Side-chain replacements in a minibinder against a ribonuclease P protein

The starting design was an 82-residue minibinder, modelled with its strands and a loop lying against the ribonuclease P protein component of a Bdellovibrionales bacterium (possibly just one domain of that protein).

Target sequence: MVSDSQKRLKSLRSRSDFLEISRTGSQIKPCGWLILAHRQNTLREIRCGWTIPRYVGGAVVRNRLRRWCREYFRTHSSLRRKSLDINIIFRRREKGFYKNVEREELYSCLDRAVGKLARKTK

Starting binder sequence: ETIEIFLLNVGMADNDIDIRVVEVDKNGNERVLKKATIPKEDMVDIEIDKSLLSSNIFHAKGIYTRKGEIEILDKVYDAEDQ

This is the structural model for those sequences.
């Protein structure tokens, strides 16, 4: 039996979805290198997107972080069924920083952000 | 005693965005608290001295182009939510 945590994660679909979060959304800064931007939607479902600019690293590093974020929200969703659009934003850091980020560090930061978000949106 | 706001320009404007952080009074008059530039394909943190605020509500305003069309940036902030 497949648990609810293994259902497909919905993605933000368009550039305009990202822009609306930037224009009208709120932000949570759970650590020194991530921002969780969020905005209520009308879909009774969470949709996630990632802003991982070129300064984060090369394609290998950026794809790894994208995969980890997607996996996190697919399997750790305390926000399932909330009406939320989310954008995870990676901030500029010194060269090599993100190459050395471990999955556990990212997930700890995301846990803090999601915890704050869940309290705000109940 | 500062608050920090965040403004993103990744995949958004054709160019850097010049913005002003303002309070707007009951008559619509703007008082500029700070000016900044949000670099193209990047982001900026803006620190606002809380002692400069006369109310909790302030704005980050600017004009930019996206694919050649003019867009208005007007993000509203509540100092207590930051």
């Amino acid at each position: 039996m497949v648990s609810d945590s293994q259902k497909r994660l919905k993605s933000l679909r368009s550039r305009s979805d990202f822009l609306e979060i930037s224009r009208t959304g709120s932000q949570i800064k759970p650590c020194g290198w991530l921002i969780l931007a969020h905005r209520q939607n009308t879909l009774r479902e969470i949709r996630c997107g990632w802003t991982i600019p070129r300064y984060v690293g090369g394609a290998v590093v950026r794809n790894r972080l994208r995969r980890w974020c997607r996996e996190y929200f697919r399997t750790h969703s305390s926000l399932r069924r909330k009406s939320l659009d989310i954008n995870i934003i990676f901030r500029r850091r010194e060269k090599g920083f993100y190459k050395n980020v471990e999955r556990e560090e990212l997930y700890s930061c995301l846990d803090r952000a999601v915890g704050k978000l869940a309290r705000k949106t109940k | 005693e500062t608050i920090e706001i965040f403004l993103l320009n990744v995949g958004m404007a054709d160019n850097d965005i010049d913005i002003r952080v303002v309070e707007v009074d009951k008559n619509g008059n703007e008082r500029v608290l700070k000016k900044a530039t949000i670099p193209k394909e990047d982001m900026v943190d803006i620190e606002i001295d809380k002692s400069l605020l006369s109310s909790n509500i302030f704005h980050a305003k600017g004009i930019y182009t996206r694919k050649g069309e003019i867009e208005i940036l007007d993000k509203v902030y509540d100092a207590e939510d930051q």

On the binder's first strand, F6, L8 and V10 covered a largely nonpolar patch formed by target I35, I89, T51 and P53. The following loop, with G11 and M12, met the target helix bearing R15 and L19. Binder E4, D42 and D45 formed salt bridges with a basic group of target residues, K29, R91 and R92, while binder K75 hydrogen-bonded to the backbone of target S22 and G25.

Nothing here was measured: the structures were predicted, and each change was judged by how a computer model rated the resulting interface. Each trial was built on the running best and compared with it.

1. M43E and Y64W were made together. M43, on the binder's fourth strand, lay against target I89 and R91, while Y64, on the fifth, had no lasting contact. The pair was favored by the calculation and became the running best. E43 formed a salt bridge with target R91 and hydrogen bonds to target Y55 and the R92 backbone, whereas W64 only grazed target L19. Binder F6 also reached R91, and binder D45 lost its bridge to target K29. An acid among arginines is the likelier source of the gain, though neither replacement was tested alone.

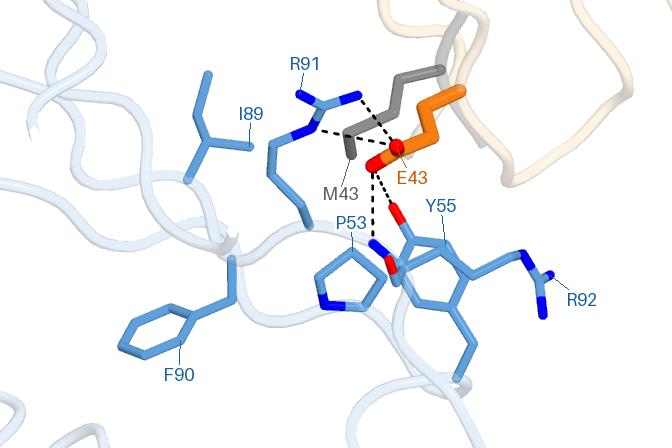
M43E with target Y55, I89, R91 and R92, showing the old side chain in gray, the new one in orange and target residues in blue. Dashes in these pictures mark polar contacts in a single prediction; the text goes by what most predictions agree on, which may be fewer bonds.

2. L7M and I72T changed residues on the binder's first and sixth strands, neither in regular contact with the target. The result was a better predicted binder, and both replacements were carried forward. M7 and T72 also made no consistent contact, so the contacts did not explain the improvement.

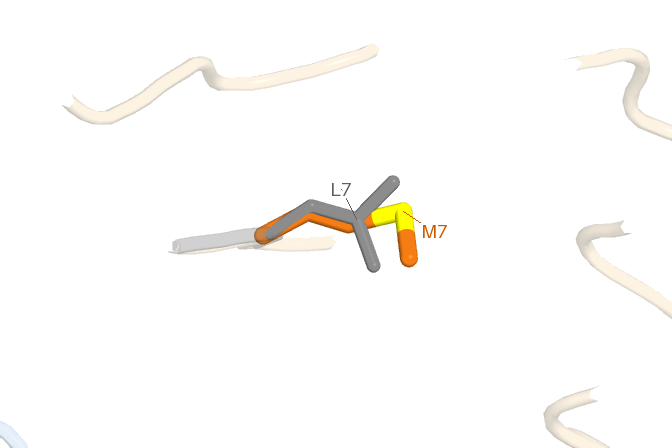
L7M, with no target residue near enough to be drawn.

3. V10M lengthened a first-strand side chain that rested on target T51 and P53. It was predicted to be tolerated, with no clear change, and the running best kept valine. M10 held P53 but lost T51. Elsewhere, binder E71 gained a salt bridge to target R15 and binder L73 met target R23, while W64 left L19. These gains and losses may have roughly cancelled.

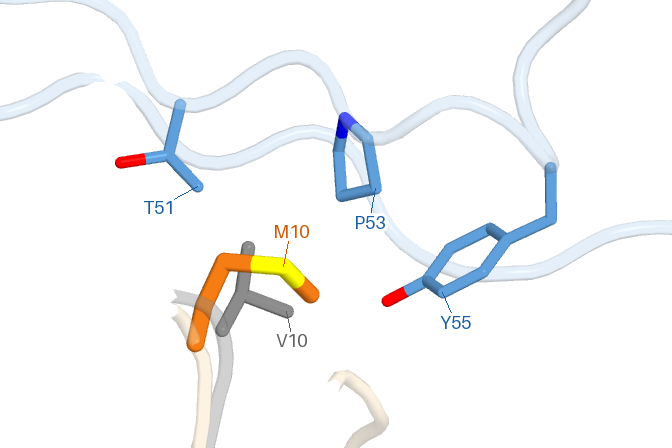
V10M beside target T51, P53 and Y55.

4. F6E was combined with E43D. Binder F6 touched target Q27, I35, I89 and R91 and made a backbone hydrogen bond to Q27, while binder E43 engaged target Y55, R91 and R92. The calculation strongly disfavored the pair, which was dropped. The model could not place this binder reliably, leaving no new contacts to interpret. A charge on the nonpolar patch and a shorter reach at position 43 could each have contributed.

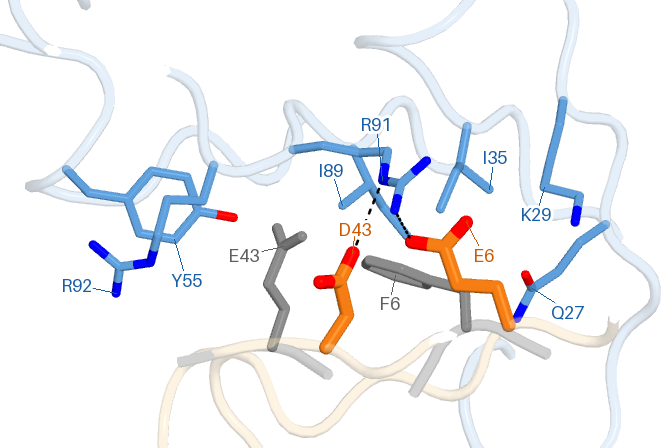
F6E and E43D with target Q27, I35, Y55, I89, R91 and R92.

5. F6Q replaced the same ring, lying across target Q27, I35, I89 and R91, with a neutral amide. This was a much poorer predicted binder, so phenylalanine stayed. Q6 kept the backbone hydrogen bond and still touched I35 and R91, but no longer packed against Q27 or I89. New contacts from binder W64, R66 and T72 to the target helix did not compensate. The patch apparently needed a broad nonpolar surface, which glutamate in the previous trial had also lacked.

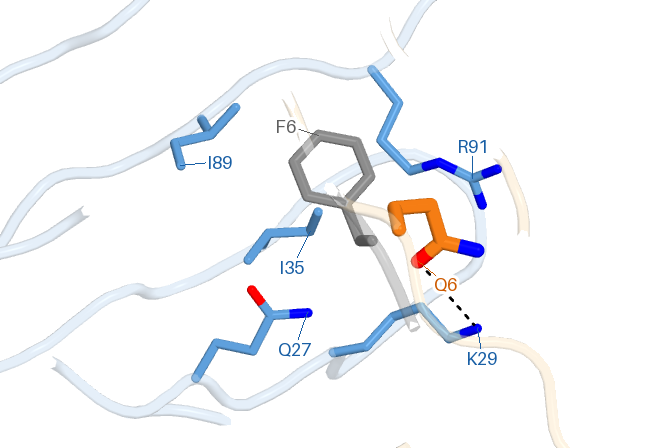
F6Q among target Q27, K29, I35, I89 and R91.

6. M12V and R66K both faced the target helix. Binder M12 lay against target L19, and binder R66, on the fifth strand, pressed against the similarly charged target R15. Together they were predicted to be damaging and were not kept. V12 still touched L19 and made a backbone hydrogen bond to R15, while K66 left a positive charge beside R15. Binder L73 and K75 reached target R23, and W64 lost L19. These modest changes offered no clear cause, and neither replacement could be singled out.

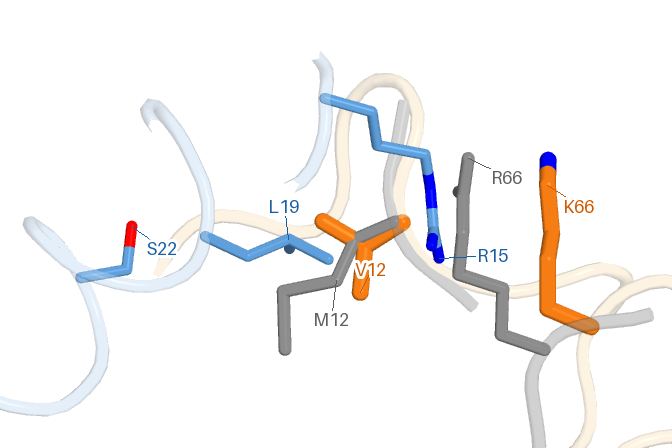
M12V and R66K near target R15, L19 and S22.

7. L8W enlarged a first-strand residue that sat on target I89. The variant was disfavored by the calculation and set aside. W8 touched both I89 and target T51, but the binder moved: V10 lost T51 and P53, and D42 lost its salt bridge to target R92, despite added contacts along the target helix. The indole was probably too bulky to fit without displacing its neighbors.

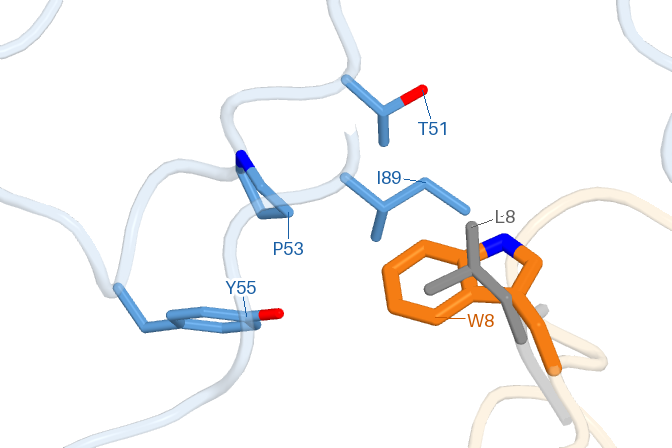
L8W with target T51, P53, Y55 and I89.

8. M12E put an acid in the binder loop, where methionine touched target L19. It was predicted to be severely damaging, and M12 was retained. E12 formed a salt bridge with target R15, but the L19 contact disappeared, as did the backbone hydrogen bond from binder G11 to R15. Binder L8 and V10 also lost target I89 and T51, respectively. Forming the charge pair may have pulled the loop and first strand out of their seats.

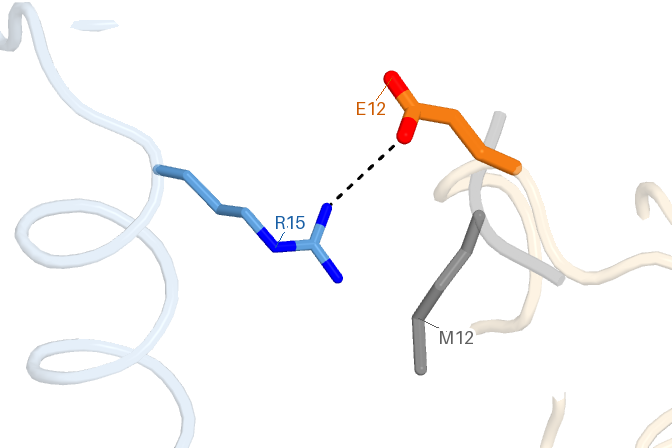
M12E and target R15, with the old binder laid onto the new pose.

9. R66Y exchanged the binder arginine lying against target R15 for a neutral aromatic residue. This gave a better predicted binder, which became the running best. Y66 still lay against R15. On the sixth strand, binder E71 gained a salt bridge to R15, while T72 made a backbone hydrogen bond to target R23 and L73 leaned against that residue. M12 and W64 lost target L19. The likely benefit was relief of charge repulsion, together with a ring suited to lying alongside arginine.

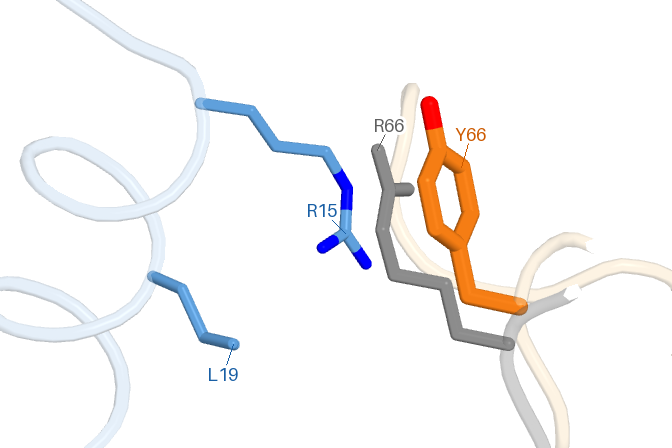
R66Y beside target R15 and L19.

10. M12H changed the loop residue that by then contacted the target only through a backbone hydrogen bond to R15. The calculation was essentially indifferent, and methionine remained. H12 kept that bond and also touched target L19. Histidine seemed to fit without disturbing the loop, but its extra contact brought no evident advantage.

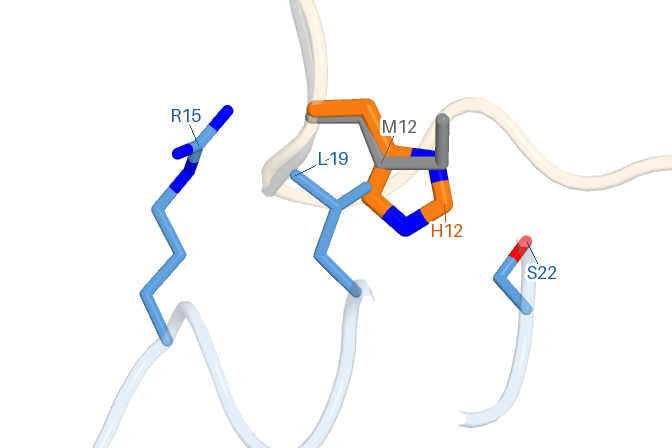
M12H with target R15, L19 and S22.

11. M12Y came with D42E. Binder M12 had its backbone hydrogen bond to target R15, and binder D42, on the fourth strand, paired with target R92. The combination was a far poorer predicted binder and was discarded. Y12 lay against target L19 and S22 and hydrogen-bonded to S22, while E42 had no stable partner. The binder settled differently, with F6 losing its packing against target Q27 and V10 leaving target T51 and P53. Either the larger loop residue or the lost salt bridge could have been responsible.

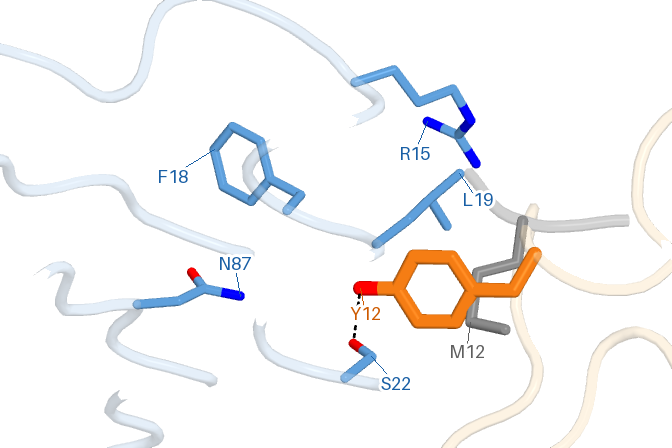
M12Y with target R15, F18, L19, S22 and N87.

12. E41D and E43R both altered the fourth strand. Binder E41 only brushed target Y55, whereas binder E43 bonded to target Y55, R91 and R92. The pair was heavily disfavored by the calculation and went no further. D41 grazed target P53, and R43 touched R92 but had none of the glutamate's polar bonds. Reversing a charge beside target arginines was the most plausible cause, although a contribution from E41D could not be excluded.

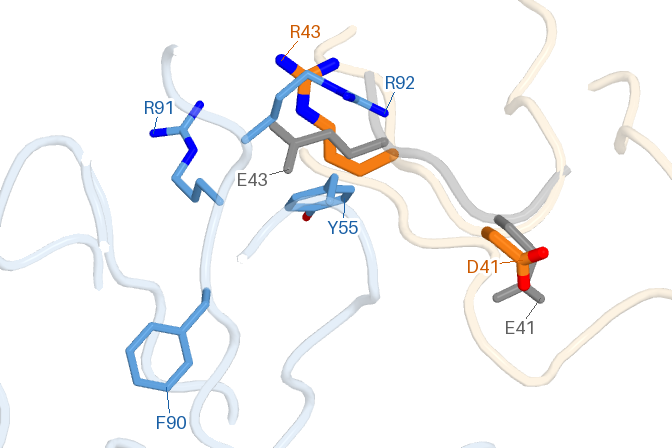
E43R and E41D with target Y55, F90, R91 and R92.

13. Y66F removed the hydroxyl from the binder ring resting against target R15. The replacement was predicted to be neutral, and the running best kept tyrosine. F66 made the same contact, suggesting that the uncharged ring mattered and the hydroxyl added little.

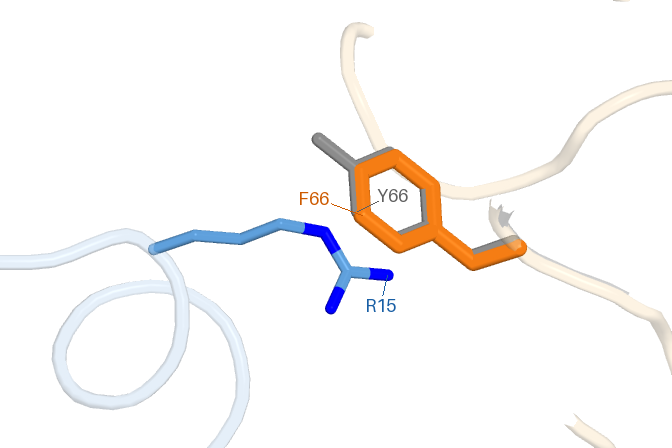
Y66F beside target R15.

14. E41R reversed the charge of a binder residue with only a glancing contact to target Y55. This produced a much poorer predicted binder, so E41 stayed. R41 found no regular partner, and the first strand loosened: binder F6, L8 and V10 lost packing against target Q27, I89 and T51, respectively. Local contacts did not explain so large an effect. Longer-range repulsion from this arginine-rich target was one possibility.

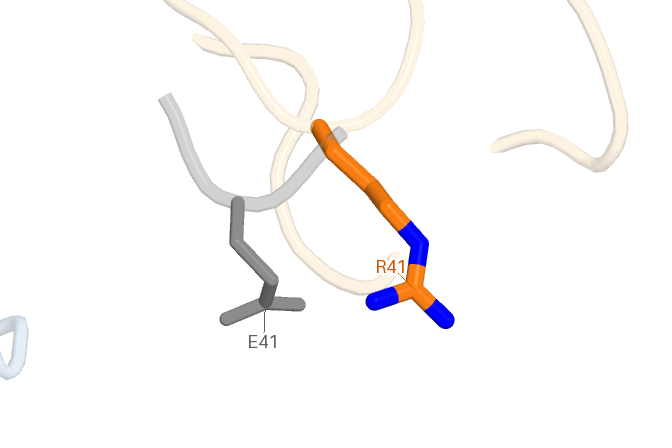
E41R, with no target residue close enough to appear.

15. L8R and M12K introduced positive charges where binder L8 sat on target I89 and binder M12 made a backbone hydrogen bond to target R15. The prediction was for severe damage, and neither was adopted. R8 lost I89 and only skimmed target T51, while K12 lay against the positive R15. The binder was displaced, with V10 leaving T51 and P53, and a new salt bridge from binder D81 to target K120 did not make up for it. Lost nonpolar packing and added repulsion were both plausible causes.

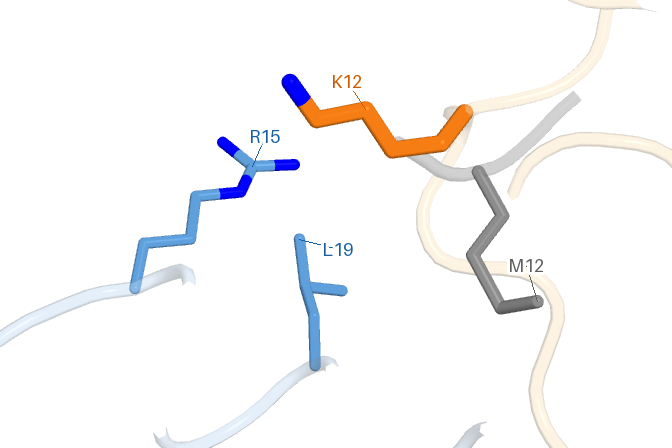
M12K with target R15 and L19, the old binder being laid onto the new pose.

16. Y66W was paired with K75L. Binder Y66 rested against target R15, and binder K75, on the sixth strand, hydrogen-bonded to the backbone of target S22 and G25. The calculation disfavored them by a wide margin, leaving the running best unchanged. W66 still touched R15, and L75 lay against S22 and G25 without the lysine's bonds. Binder D74 and V76 formed backbone hydrogen bonds with target R23 and G25, but E71 lost its salt bridge and F6 and V10 lost some packing. Removing the lysine's amino group or enlarging the ring may have reseated the binder unfavorably.

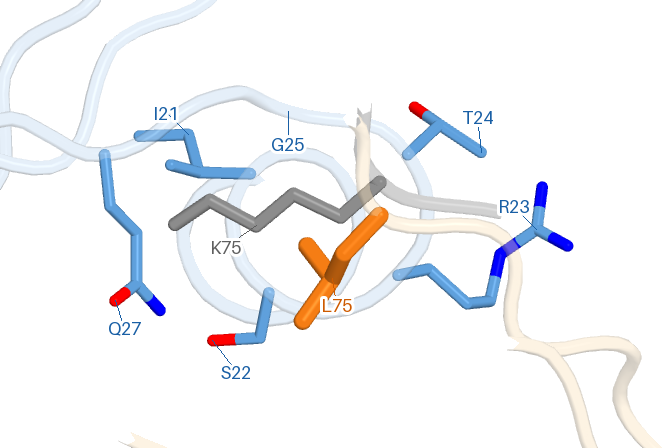
K75L along target I21, S22, R23, T24, G25 and Q27, with the old binder laid onto the new pose.

17. E71Y replaced the sixth-strand acid that formed a salt bridge with target R15. It was predicted to be highly damaging and was not carried forward. Y71 touched target L19 instead, and binder M12 lost its backbone hydrogen bond to R15. The glutamate had probably both offset the arginine's charge and held it in position for the binder loop.

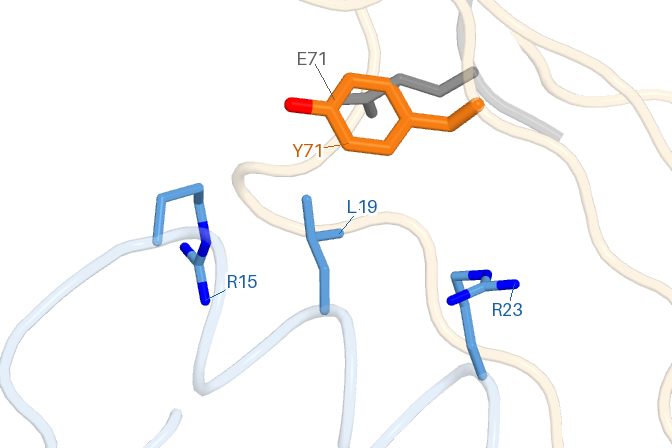
E71Y near target R15, L19 and R23.

18. V10H and E43T were made together. Binder V10 covered target T51 and P53, and binder E43 bonded to target Y55, R91 and R92. The variant was a poorer predicted binder and was dropped. H10 kept both of valine's contacts, but T43 only brushed Y55. Losing the glutamate's interactions seemed the likelier cause, in keeping with the other poor results when E43 was replaced, though each involved a second replacement.

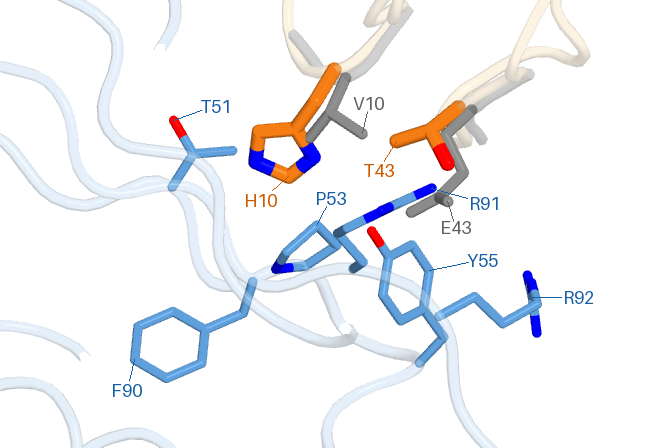
E43T and V10H with target T51, P53, Y55, R91 and R92.

The overall best was the design from trial 9, carrying L7M, M43E, Y64W, R66Y and I72T. It was a far better predicted binder than the start, and its interface was modelled with confidence.

Final binder sequence: ETIEIFMLNVGMADNDIDIRVVEVDKNGNERVLKKATIPKEDEVDIEIDKSLLSSNIFHAKGIWTYKGEIETLDKVYDAEDQ

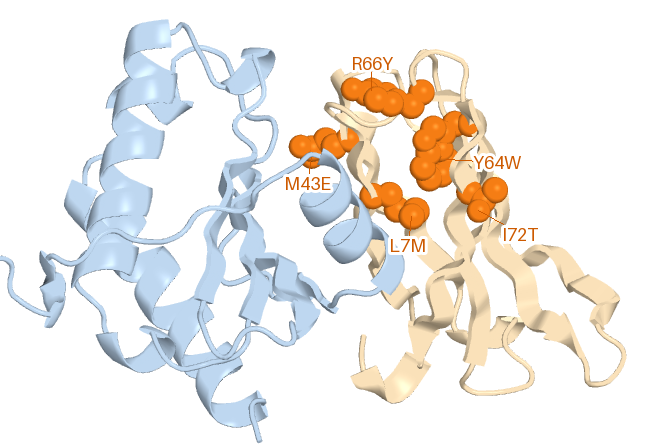
The final complex, with the target in pale blue, the binder in pale orange and side chains that differ from the start as orange spheres.

Overall, the predictions favored a well-fitted nonpolar strand flanked by acids that met the target's arginines. On that strand, they preferred phenylalanine at binder position 6 over target I35 and I89, leucine rather than tryptophan at 8, and valine or methionine at 10. Near target R91 and R92, the favored design had glutamate at 43, supported by D42 and D45, and kept the outlying E41. Around target R15, the calculation favored an uncharged ring at binder position 66, either tyrosine or phenylalanine, with glutamate at 71 and methionine or histidine at 12. Binder K75 appeared worth keeping for its bonds to the target backbone, though it was never changed alone.

The predictions argued against adding positive charge near this basic surface, putting a polar side chain at position 6, or adding bulk that displaced the first strand. Even a new salt bridge, as with M12E, was disfavored when it came at the cost of the existing fit.